The starting design is a 67-residue helical minibinder directed at an N-acetyltransferase.

Target sequence: MGLKIRKVTKDDMDAFIKVYKSAYEGFEEYAYRKEKNIKQYFKWLMKRDEEGFFVAEIDGKIAGFVAADSTWYSFFDAEVGEIHEIVVLKEYKGRGIGKKLMEVAENYLKSKGYSIIELWVGEKNHVAKKFYEKLGYVAEEQYGIWIRMVKKL

Starting binder: MERYKPAFEYPGDKVQFNALMTAFSKLLKRGKGEEAPALILRVGKVLAENADSSFKELLDLAEEVIR

The predicted pose of the binder on its target:
């Protein structure tokens, strides 16, 4: 029994920075680059919906994060459940952790009454796009270099 | 089918994109959908002109444009 998912607290900031940088190796163009911005992003995610911000632990080690937002308002679909971020530490990829984190975030958003979940992925991040497609997300719009993917629950 | 949907020309800075989409969300929540295409184009220009600003500074700049 190695995997535990819990709510993020503000004490998880340093771990978030480490996991975030690891997850975006090779895709830095789609990520906050300066540590100051990553810190501010973490604080913003907490402020947006701290009850929808989750962290995965494997044997006491932090392996990944997912941030949902139950108070978002989409340009295309009005009120939606938003997933702002999902990151998994590189050495823990391929173990189903990302899928479990997404499942927890989606169940959270469903519990808040949303039937549509939205996320944005970089157009050249084909790995992430395929990951979301396997989870039932469909690309519907593109805005600059960002692809909007939607899942109907 | 957005006639004024801006081309987001800044190539990859997530700080820029997040600030832009946060501004979109606020405009729509405030019932300003008719104004949103023109205001978001202005937001995009301001964010591009301030590309080296921090996450918080870009959010504040976007808010000033849509206030």
């Amino acid at each position: 029994m190695g995997l535990k998912i819990r709510k993020v607290t503000k004490d998880d900031m340093d771990a978030f920075i480490k996991v975030y940088k690891s997850a975006y190796e090779g895709f830095e163009e789609y990520a906050y680059r300066k540590e100051k911005n990553i810190k501010q992003y973490f604080k913003w995610l907490m402020k947006r919906d701290e009850e929808g911000f989750f962290v995965a632990e494997i044997d006491g080690k932090i392996a990944g994060f997912v941030a949902a937002d139950s108070t978002w308002y989409s340009f295309f679909d009005a009120e939606v459940g938003e997933i702002h971020e999902i990151v998994v530490l590189k050495e823990y990829k391929g173990r189903g952790i990302g899928k479990k984190l997404m499942e927890v975030a989606e169940n959270y958003l469903k519990s808040k009454g949303y039937s549509i979940i939205e996320l944005w992925v970089g157009e050249k991040n084909h790995v992430a796009k395929k990951f979301y497609e396997k989870l039932g997300y469909v690309a519907e719009e593109q805005y600059g270099i960002w692809i909007r993917m939607v899942k109907k629950l | 089918m957005e006639r004024y949907k801006p081309a987001f020309e800044y190539p990859g800075d997530k700080v820029q994109f997040n600030a832009l989409m946060t501004a979109f969300s606020k405009l729509l929540k405030r019932g300003k959908g008719e104004e949103a295409p023109a205001l978001i184009l202005r937001v995009g220009k301001v964010l591009a002109e301030n590309a080296d600003s921090s996450f918080k500074e870009l959010l504040d700049l976007a808010e000033e444009v849509i206030r």

Binder helix 2 lies across an aromatic target surface that includes Y32, W72, Y73, F75, W120 and W146. Helix 1 rests against target F76 and Y143, while helix 4 meets the target helix bearing N37, Q40 and W44. All structures and binding outcomes here are computed, not measured.

## Step 1: K5E

Is K5E beneficial, detrimental or neutral?

Result: Beneficial, by prediction, so the swap is kept. In helix 1, the lysine rests against target F76, whereas the glutamate only grazes target G144. Binder M1 gains contact with target A139, E140 and E141, so the benefit may come from a resettled N-terminus more than from the glutamate's own contact.

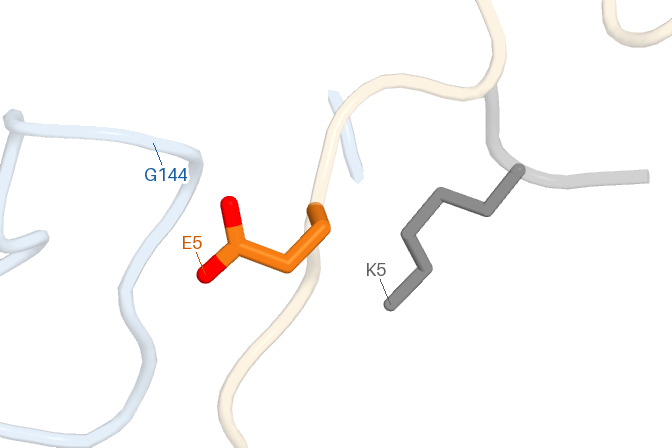
K5E near target G144, with the old binder overlaid on the new pose, the old side chain gray, the new one orange and target residues blue. These views use one predicted model apiece and draw its polar contacts as dashes; the discussion ignores those that don't recur across predictions.

## Step 2: F17M

Does F17M strengthen the binder's hold on the target?

Result: No, predicted binding gets far weaker. In helix 2, F17 sits among target W120, Y143 and W146. With methionine, the binder cannot be placed reliably. A flexible chain probably cannot replace a flat ring in this aromatic cluster.

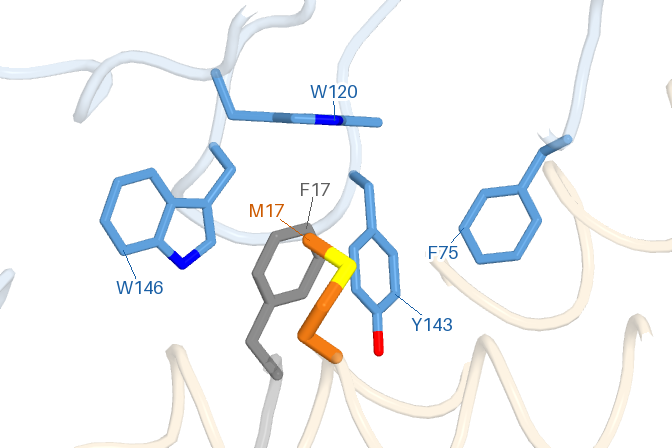
F17M with target F75, W120, Y143 and W146.

## Step 3: L59Y

Does L59Y make a worse binder than the best design so far?

Result: Yes, it is predicted to bind far worse. Leucine and tyrosine both reach from helix 4 to target W44, so the contacts do not explain the drop. The larger, more polar ring may fit poorly there.

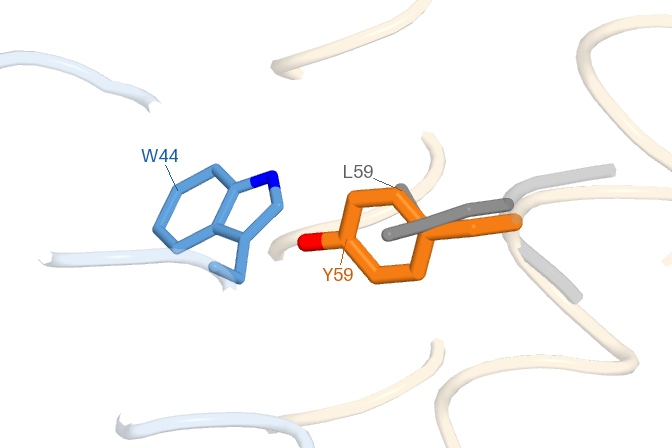
L59Y beside target W44.

## Step 4: R3T+P6Y+F17V

Which label fits R3T+P6Y+F17V: beneficial, detrimental or neutral?

Result: Detrimental, with a large predicted loss. Beforehand, binder R3 hydrogen-bonds to target Q142, binder P6 touches target Y143, and binder F17 occupies the aromatic cluster. Afterward, no dependable bound arrangement emerges. Losing the ring at 17 is a plausible cause given step 2, but the helix 1 swaps may also contribute.

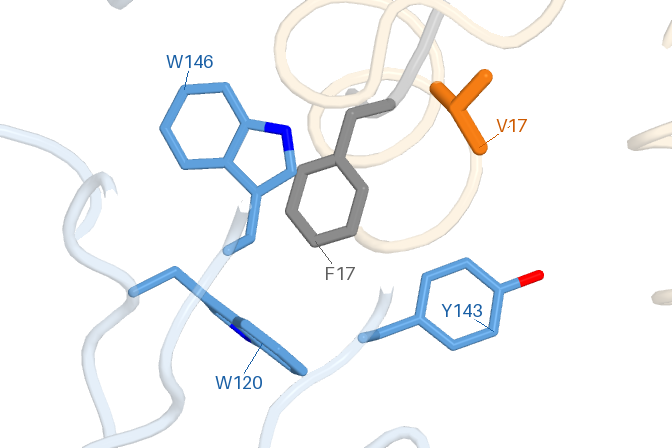
F17V with target W120, Y143 and W146, the variant overlaid on the earlier design's pose.

## Step 5: K14L

Does K14L tighten the binder's grip?

Result: No, modelled binding gets weaker. In helix 2, K14 lies against target Y30, A31, Y32 and W146 and forms a salt bridge with target E85. Leucine preserves the packing but has no charge to pair, which may account for the loss.

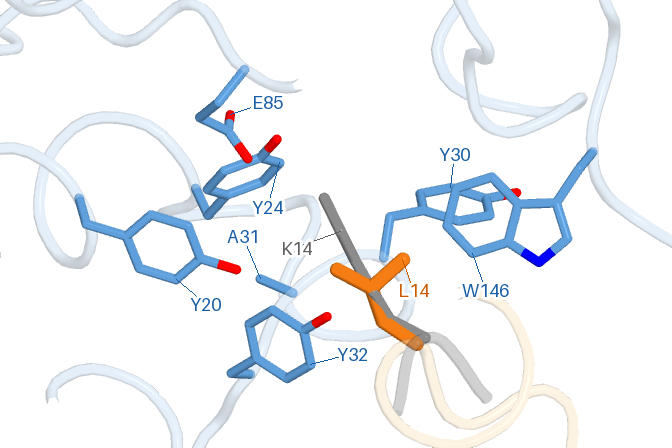
K14L among target residues including Y30, A31, Y32, E85 and W146.

## Step 6: V15E

Is the binder worse after V15E than the best design so far?

Result: No, it is predicted to bind better, and V15E carries forward. This helix 2 position keeps its contact with target Y32 and now also touches and hydrogen-bonds to target N37. That bond, which a valine side chain cannot make, seems to outweigh lost packing between binder Y4 and target E141 and between binder K14 and target Y30.

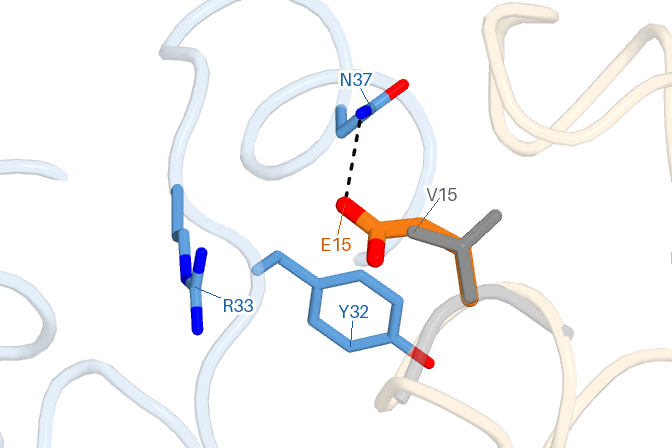
V15E with target Y32, R33 and N37.

## Step 7: M21Q

Would you call M21Q beneficial, detrimental or neutral?

Result: Detrimental to predicted binding. Midway along helix 2, methionine contacts target Y143, while glutamine meets target W72 and F75 instead. Binder K14 gains a hydrogen bond to target Y24, but binder T22 leaves target W44, and binder S54 and K56 lose contacts with target Q40. The cost may lie in this loosening along the target helix.

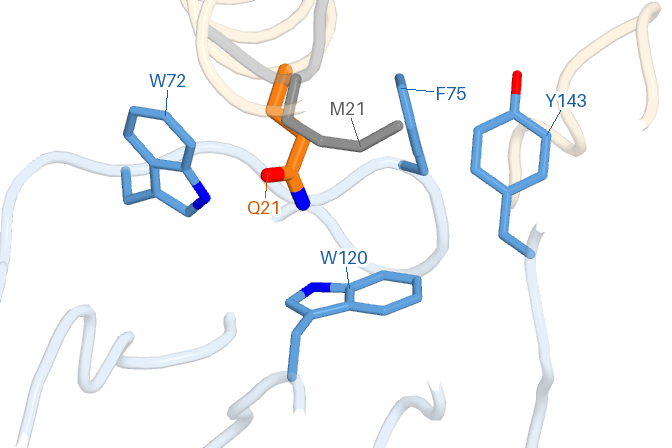
M21Q with target W72, F75, W120 and Y143.

## Step 8: F55S

Does F55S help the binder hold onto the target?

Result: No, computed binding is far weaker. In helix 4, F55 nestles among target Y32, N37, Q40, Y41 and W44. Serine retains the backbone hydrogen bonds to target N37 and Q40 and adds a side-chain bond to N37, but gives up packing against Q40, Y41 and W44. The added bond apparently cannot compensate for the missing ring.

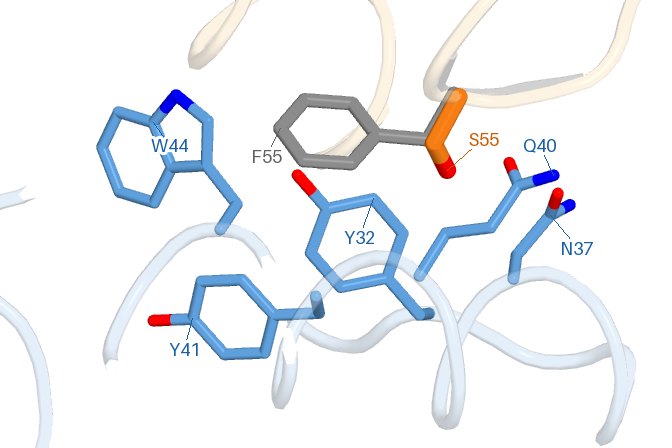
F55S with target Y32, N37, Q40, Y41 and W44.

## Step 9: M1G

Does M1G leave the binder worse than the best design so far?

Result: Yes, it is expected to bind far worse. The N-terminal methionine lies along target E140, E141 and Q142, whereas glycine merely brushes target F76. Binder L20 also loses target Y143. New contacts, including a salt bridge from binder R3 to target E141, do not rescue it, suggesting that methionine helps seat this end of the binder.

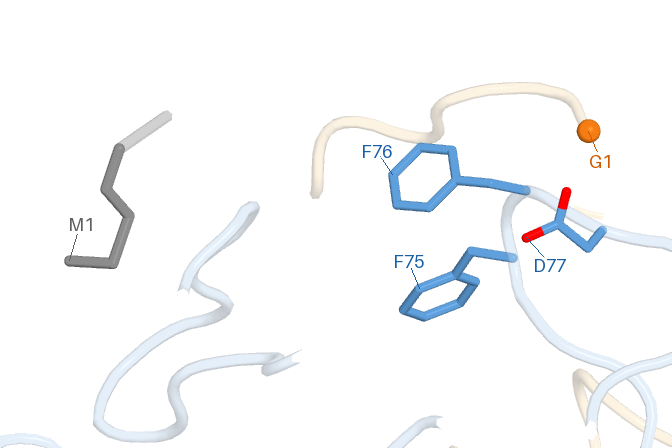
M1G with target F75, F76 and D77, the old binder overlaid on the new pose.

## Step 10: S25Y

Is S25Y best labelled beneficial, detrimental or neutral?

Result: Strongly detrimental in the prediction. In helix 2, S25 fits against target W72 and Y73 and hydrogen-bonds to the Y73 backbone. Tyrosine extends to target R48 but loses that bond, and binder T22, S54 and F55 each lose a contact with the target helix. Its bulk may push the surfaces apart.

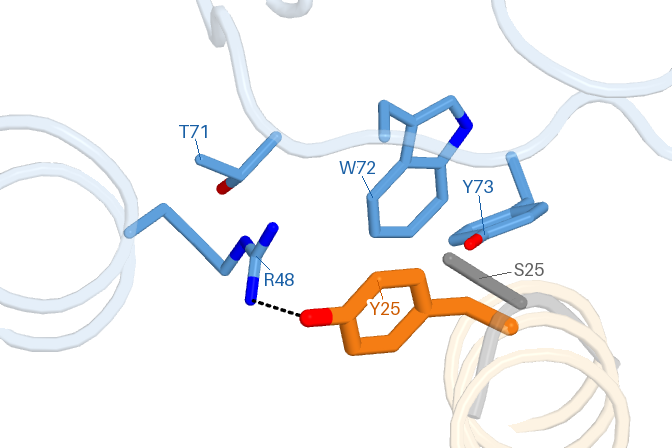
S25Y with target R48, T71, W72 and Y73.

## Step 11: D13S+F24H

Does D13S+F24H strengthen the binder's hold?

Result: Yes, it strengthens predicted binding, and both swaps stay. In the loop before helix 2, D13 has no lasting target contact, while serine skims target R33. In helix 2, F24 touches target S74 and F75, and histidine retains F75. Binder Y4 also regains target E141. These small shifts do not clearly explain the gain, and neither swap can be credited alone.

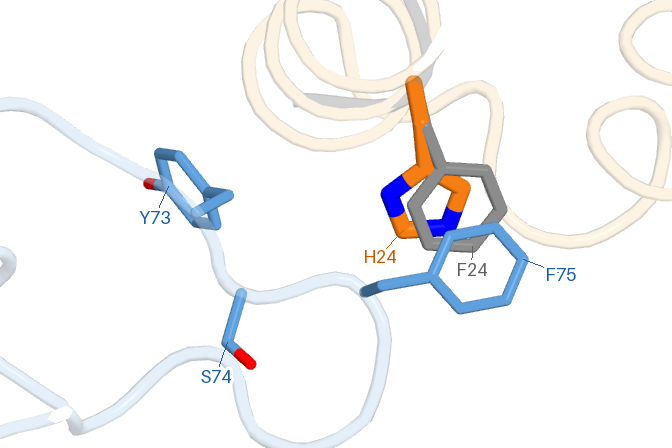
F24H with target Y73, S74 and F75.

## Step 12: E5K+P11I+M21Q

Is the binder worse with E5K+P11I+M21Q than the best design so far?

Result: No, it is modelled to bind better, and all three swaps carry forward. E5 has no stable partner by now, whereas the restored lysine forms a salt bridge with target E141 and leans on Y143. Binder loop position 11 has no lasting contact either way, and binder Q21 keeps target W72 and F75 but loses Y143. Binder M1 shifts to target F76 and Y143, and binder R3 pairs with target D77.

The new charge pairs may drive the gain, though no swap is isolated. M21Q alone hurts in step 7, and removing K5 helps in step 1, so these effects appear to depend on context.

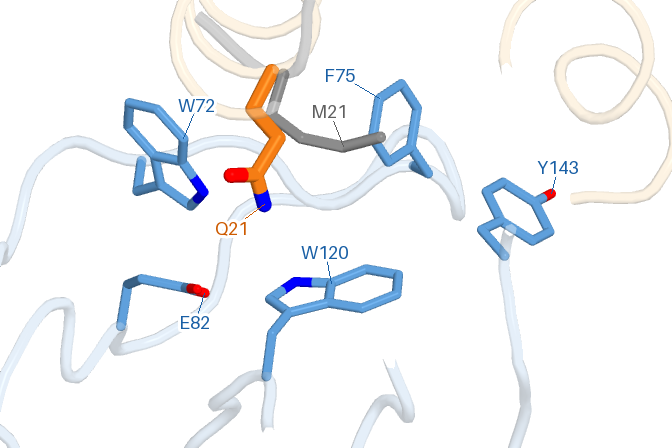
M21Q with target W72, F75, E82, W120 and Y143.

## Step 13: F8I+E15L+S54H

Which describes F8I+E15L+S54H: beneficial, detrimental or neutral?

Result: Detrimental, by a wide predicted margin. In helix 1, I8 still meets target F75 and Y143. Binder L15 stays against target Y32 and N37 but loses the hydrogen bond to N37. In the loop before helix 4, histidine settles on target K36, which serine only grazes. Binder K5 also loses its salt bridge to target E141. The missing polar links may matter, but the blame cannot be divided among the swaps.

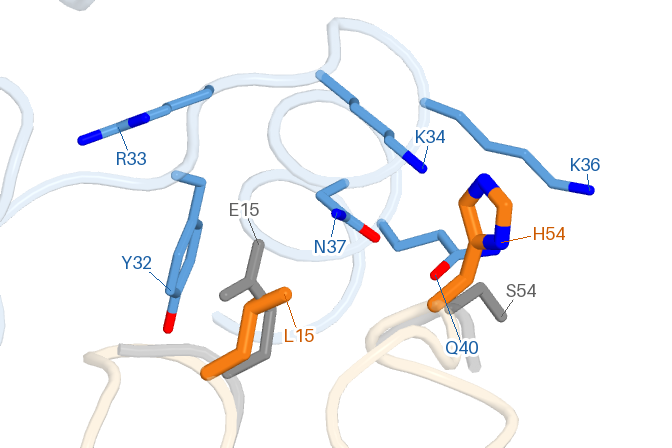
E15L and S54H with target Y32, R33, K34, K36, N37 and Q40.

## Step 14: Y4R

Does Y4R give the binder a firmer hold?

Result: No, binding is predicted to weaken. In helix 1, Y4 lies against target F75 and D77 and hydrogen-bonds to D77. Arginine keeps F75 and bonds to its backbone, yet loses D77 despite their opposite charges. The salt bridges from binder R3 and K5 also disappear, perhaps because another positive charge between them unsettles the segment.

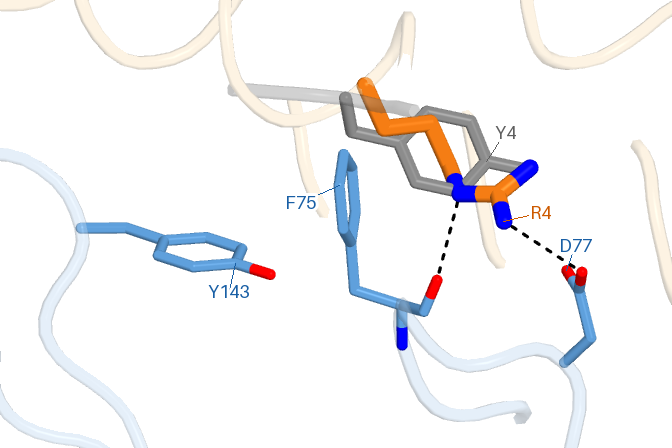
Y4R with target F75, D77 and Y143.

## Step 15: L28I

Does L28I make the binder worse than the best design so far?

Result: No, predicted binding is about the same, and the swap is not adopted. Late in helix 2, both isomers contact target Y73 and D77, and their similar size and nonpolar character probably explain the tolerance. Binder K5 loses its salt bridge and binder H24 loses target Y73, with no evident net cost.

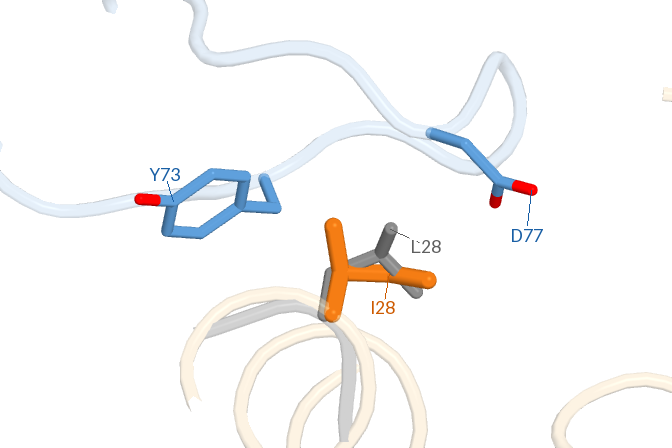
L28I beside target Y73 and D77.

## Step 16: H24Y

Is H24Y beneficial, detrimental or neutral?

Result: Detrimental, as modelled. Binder H24 now lies along target Y73, S74 and F75, hydrogen-bonding to the S74 backbone and to D77. Tyrosine loses those bonds and the Y73 contact, while binder R3 and Y4 also let go of target D77. Histidine's compact ring and its nitrogens seem to suit this loop better than a longer phenol does.

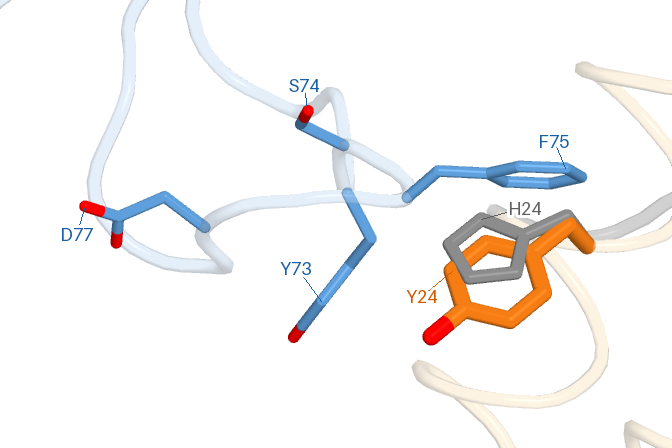
H24Y with target Y73, S74, F75 and D77.

## Step 17: K5M+K14F

Does K5M+K14F strengthen the grip on the target?

Result: No, expected binding gets weaker. Binder M5 keeps target Y143 but cannot form the salt bridge with E141. Binder F14 adds target Y30 to the lysine's contacts with A31, Y32 and W146. K14 has no salt bridge to lose at this stage, so the charge pair at position 5 is the visible loss, but either swap could be responsible.

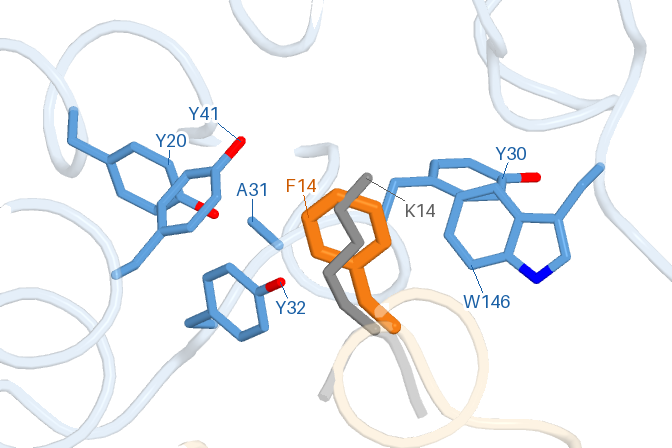
K14F with target Y20, Y30, A31, Y32, Y41 and W146.

## Step 18: K14I+Q21W+L59W

Is the binder worse after K14I+Q21W+L59W than the best design so far?

Result: Yes, it is predicted to bind far worse. Binder I14 adds target Y30 and binder W21 adds target W120, but binder W59 loses leucine's contact with target W44. Binder M1 and Y4 also lose hydrogen bonds to target Y143 and D77, respectively. Excess bulk at 59 would agree with step 3, though the swaps cannot be separated here.

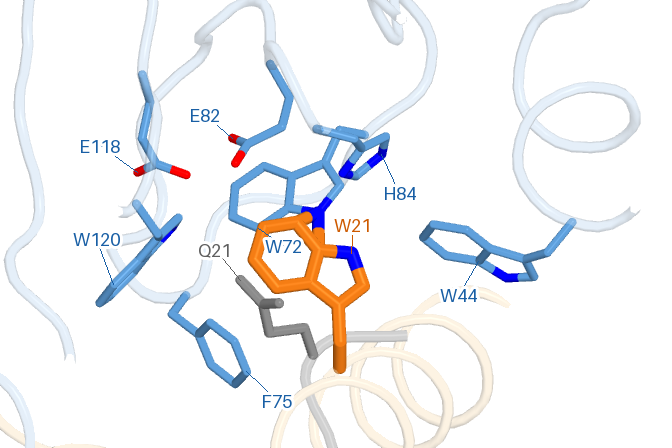
Q21W among target residues including W44, W72, F75 and W120.

## The best design

The design from step 12 is the best overall and is predicted to bind far better than the start.

Final binder: MERYKPAFEYIGSKEQFNALQTAHSKLLKRGKGEEAPALILRVGKVLAENADSSFKELLDLAEEVIR

It carries P11I+D13S+V15E+M21Q+F24H, with position 5 back at lysine.

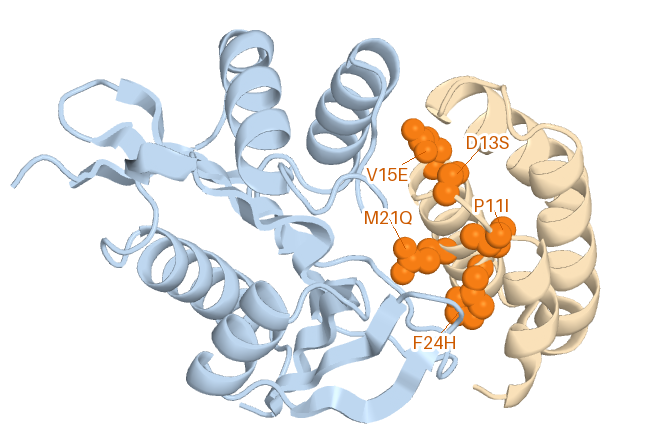
The final complex, with the target pale blue, the binder pale orange and the side chains that differ from the start as orange spheres.

## What this target wants from a binder

The predictions favor phenylalanine anchors at binder positions 17 and 55. F17 meets target W120 and W146, while F55 sits among target Y32, Y41 and W44. Every variant lacking either ring fares far worse.

Around these anchors, they favor well-placed polar groups: binder E15 bonding to target N37, binder H24 to target S74 and D77, and a small serine at binder 25 to the target Y73 backbone. At the binder's N-terminus, they prefer methionine at 1 and tyrosine at 4, with R3 and K5 facing target D77 and E141. Lysine is preferred at binder 14, and either leucine or isoleucine serves at 28. The choices at binder 5 and 21 appear to depend on the surrounding sequence.

The predictions argue against large aromatic side chains at binder 25 and 59, tyrosine at 24, nonpolar replacements at 14, and glycine at 1. Although the target surface is rich in rings, adding more to the binder improves predicted binding in none of these steps. The favored design keeps its existing anchors and matches the polar groups around them.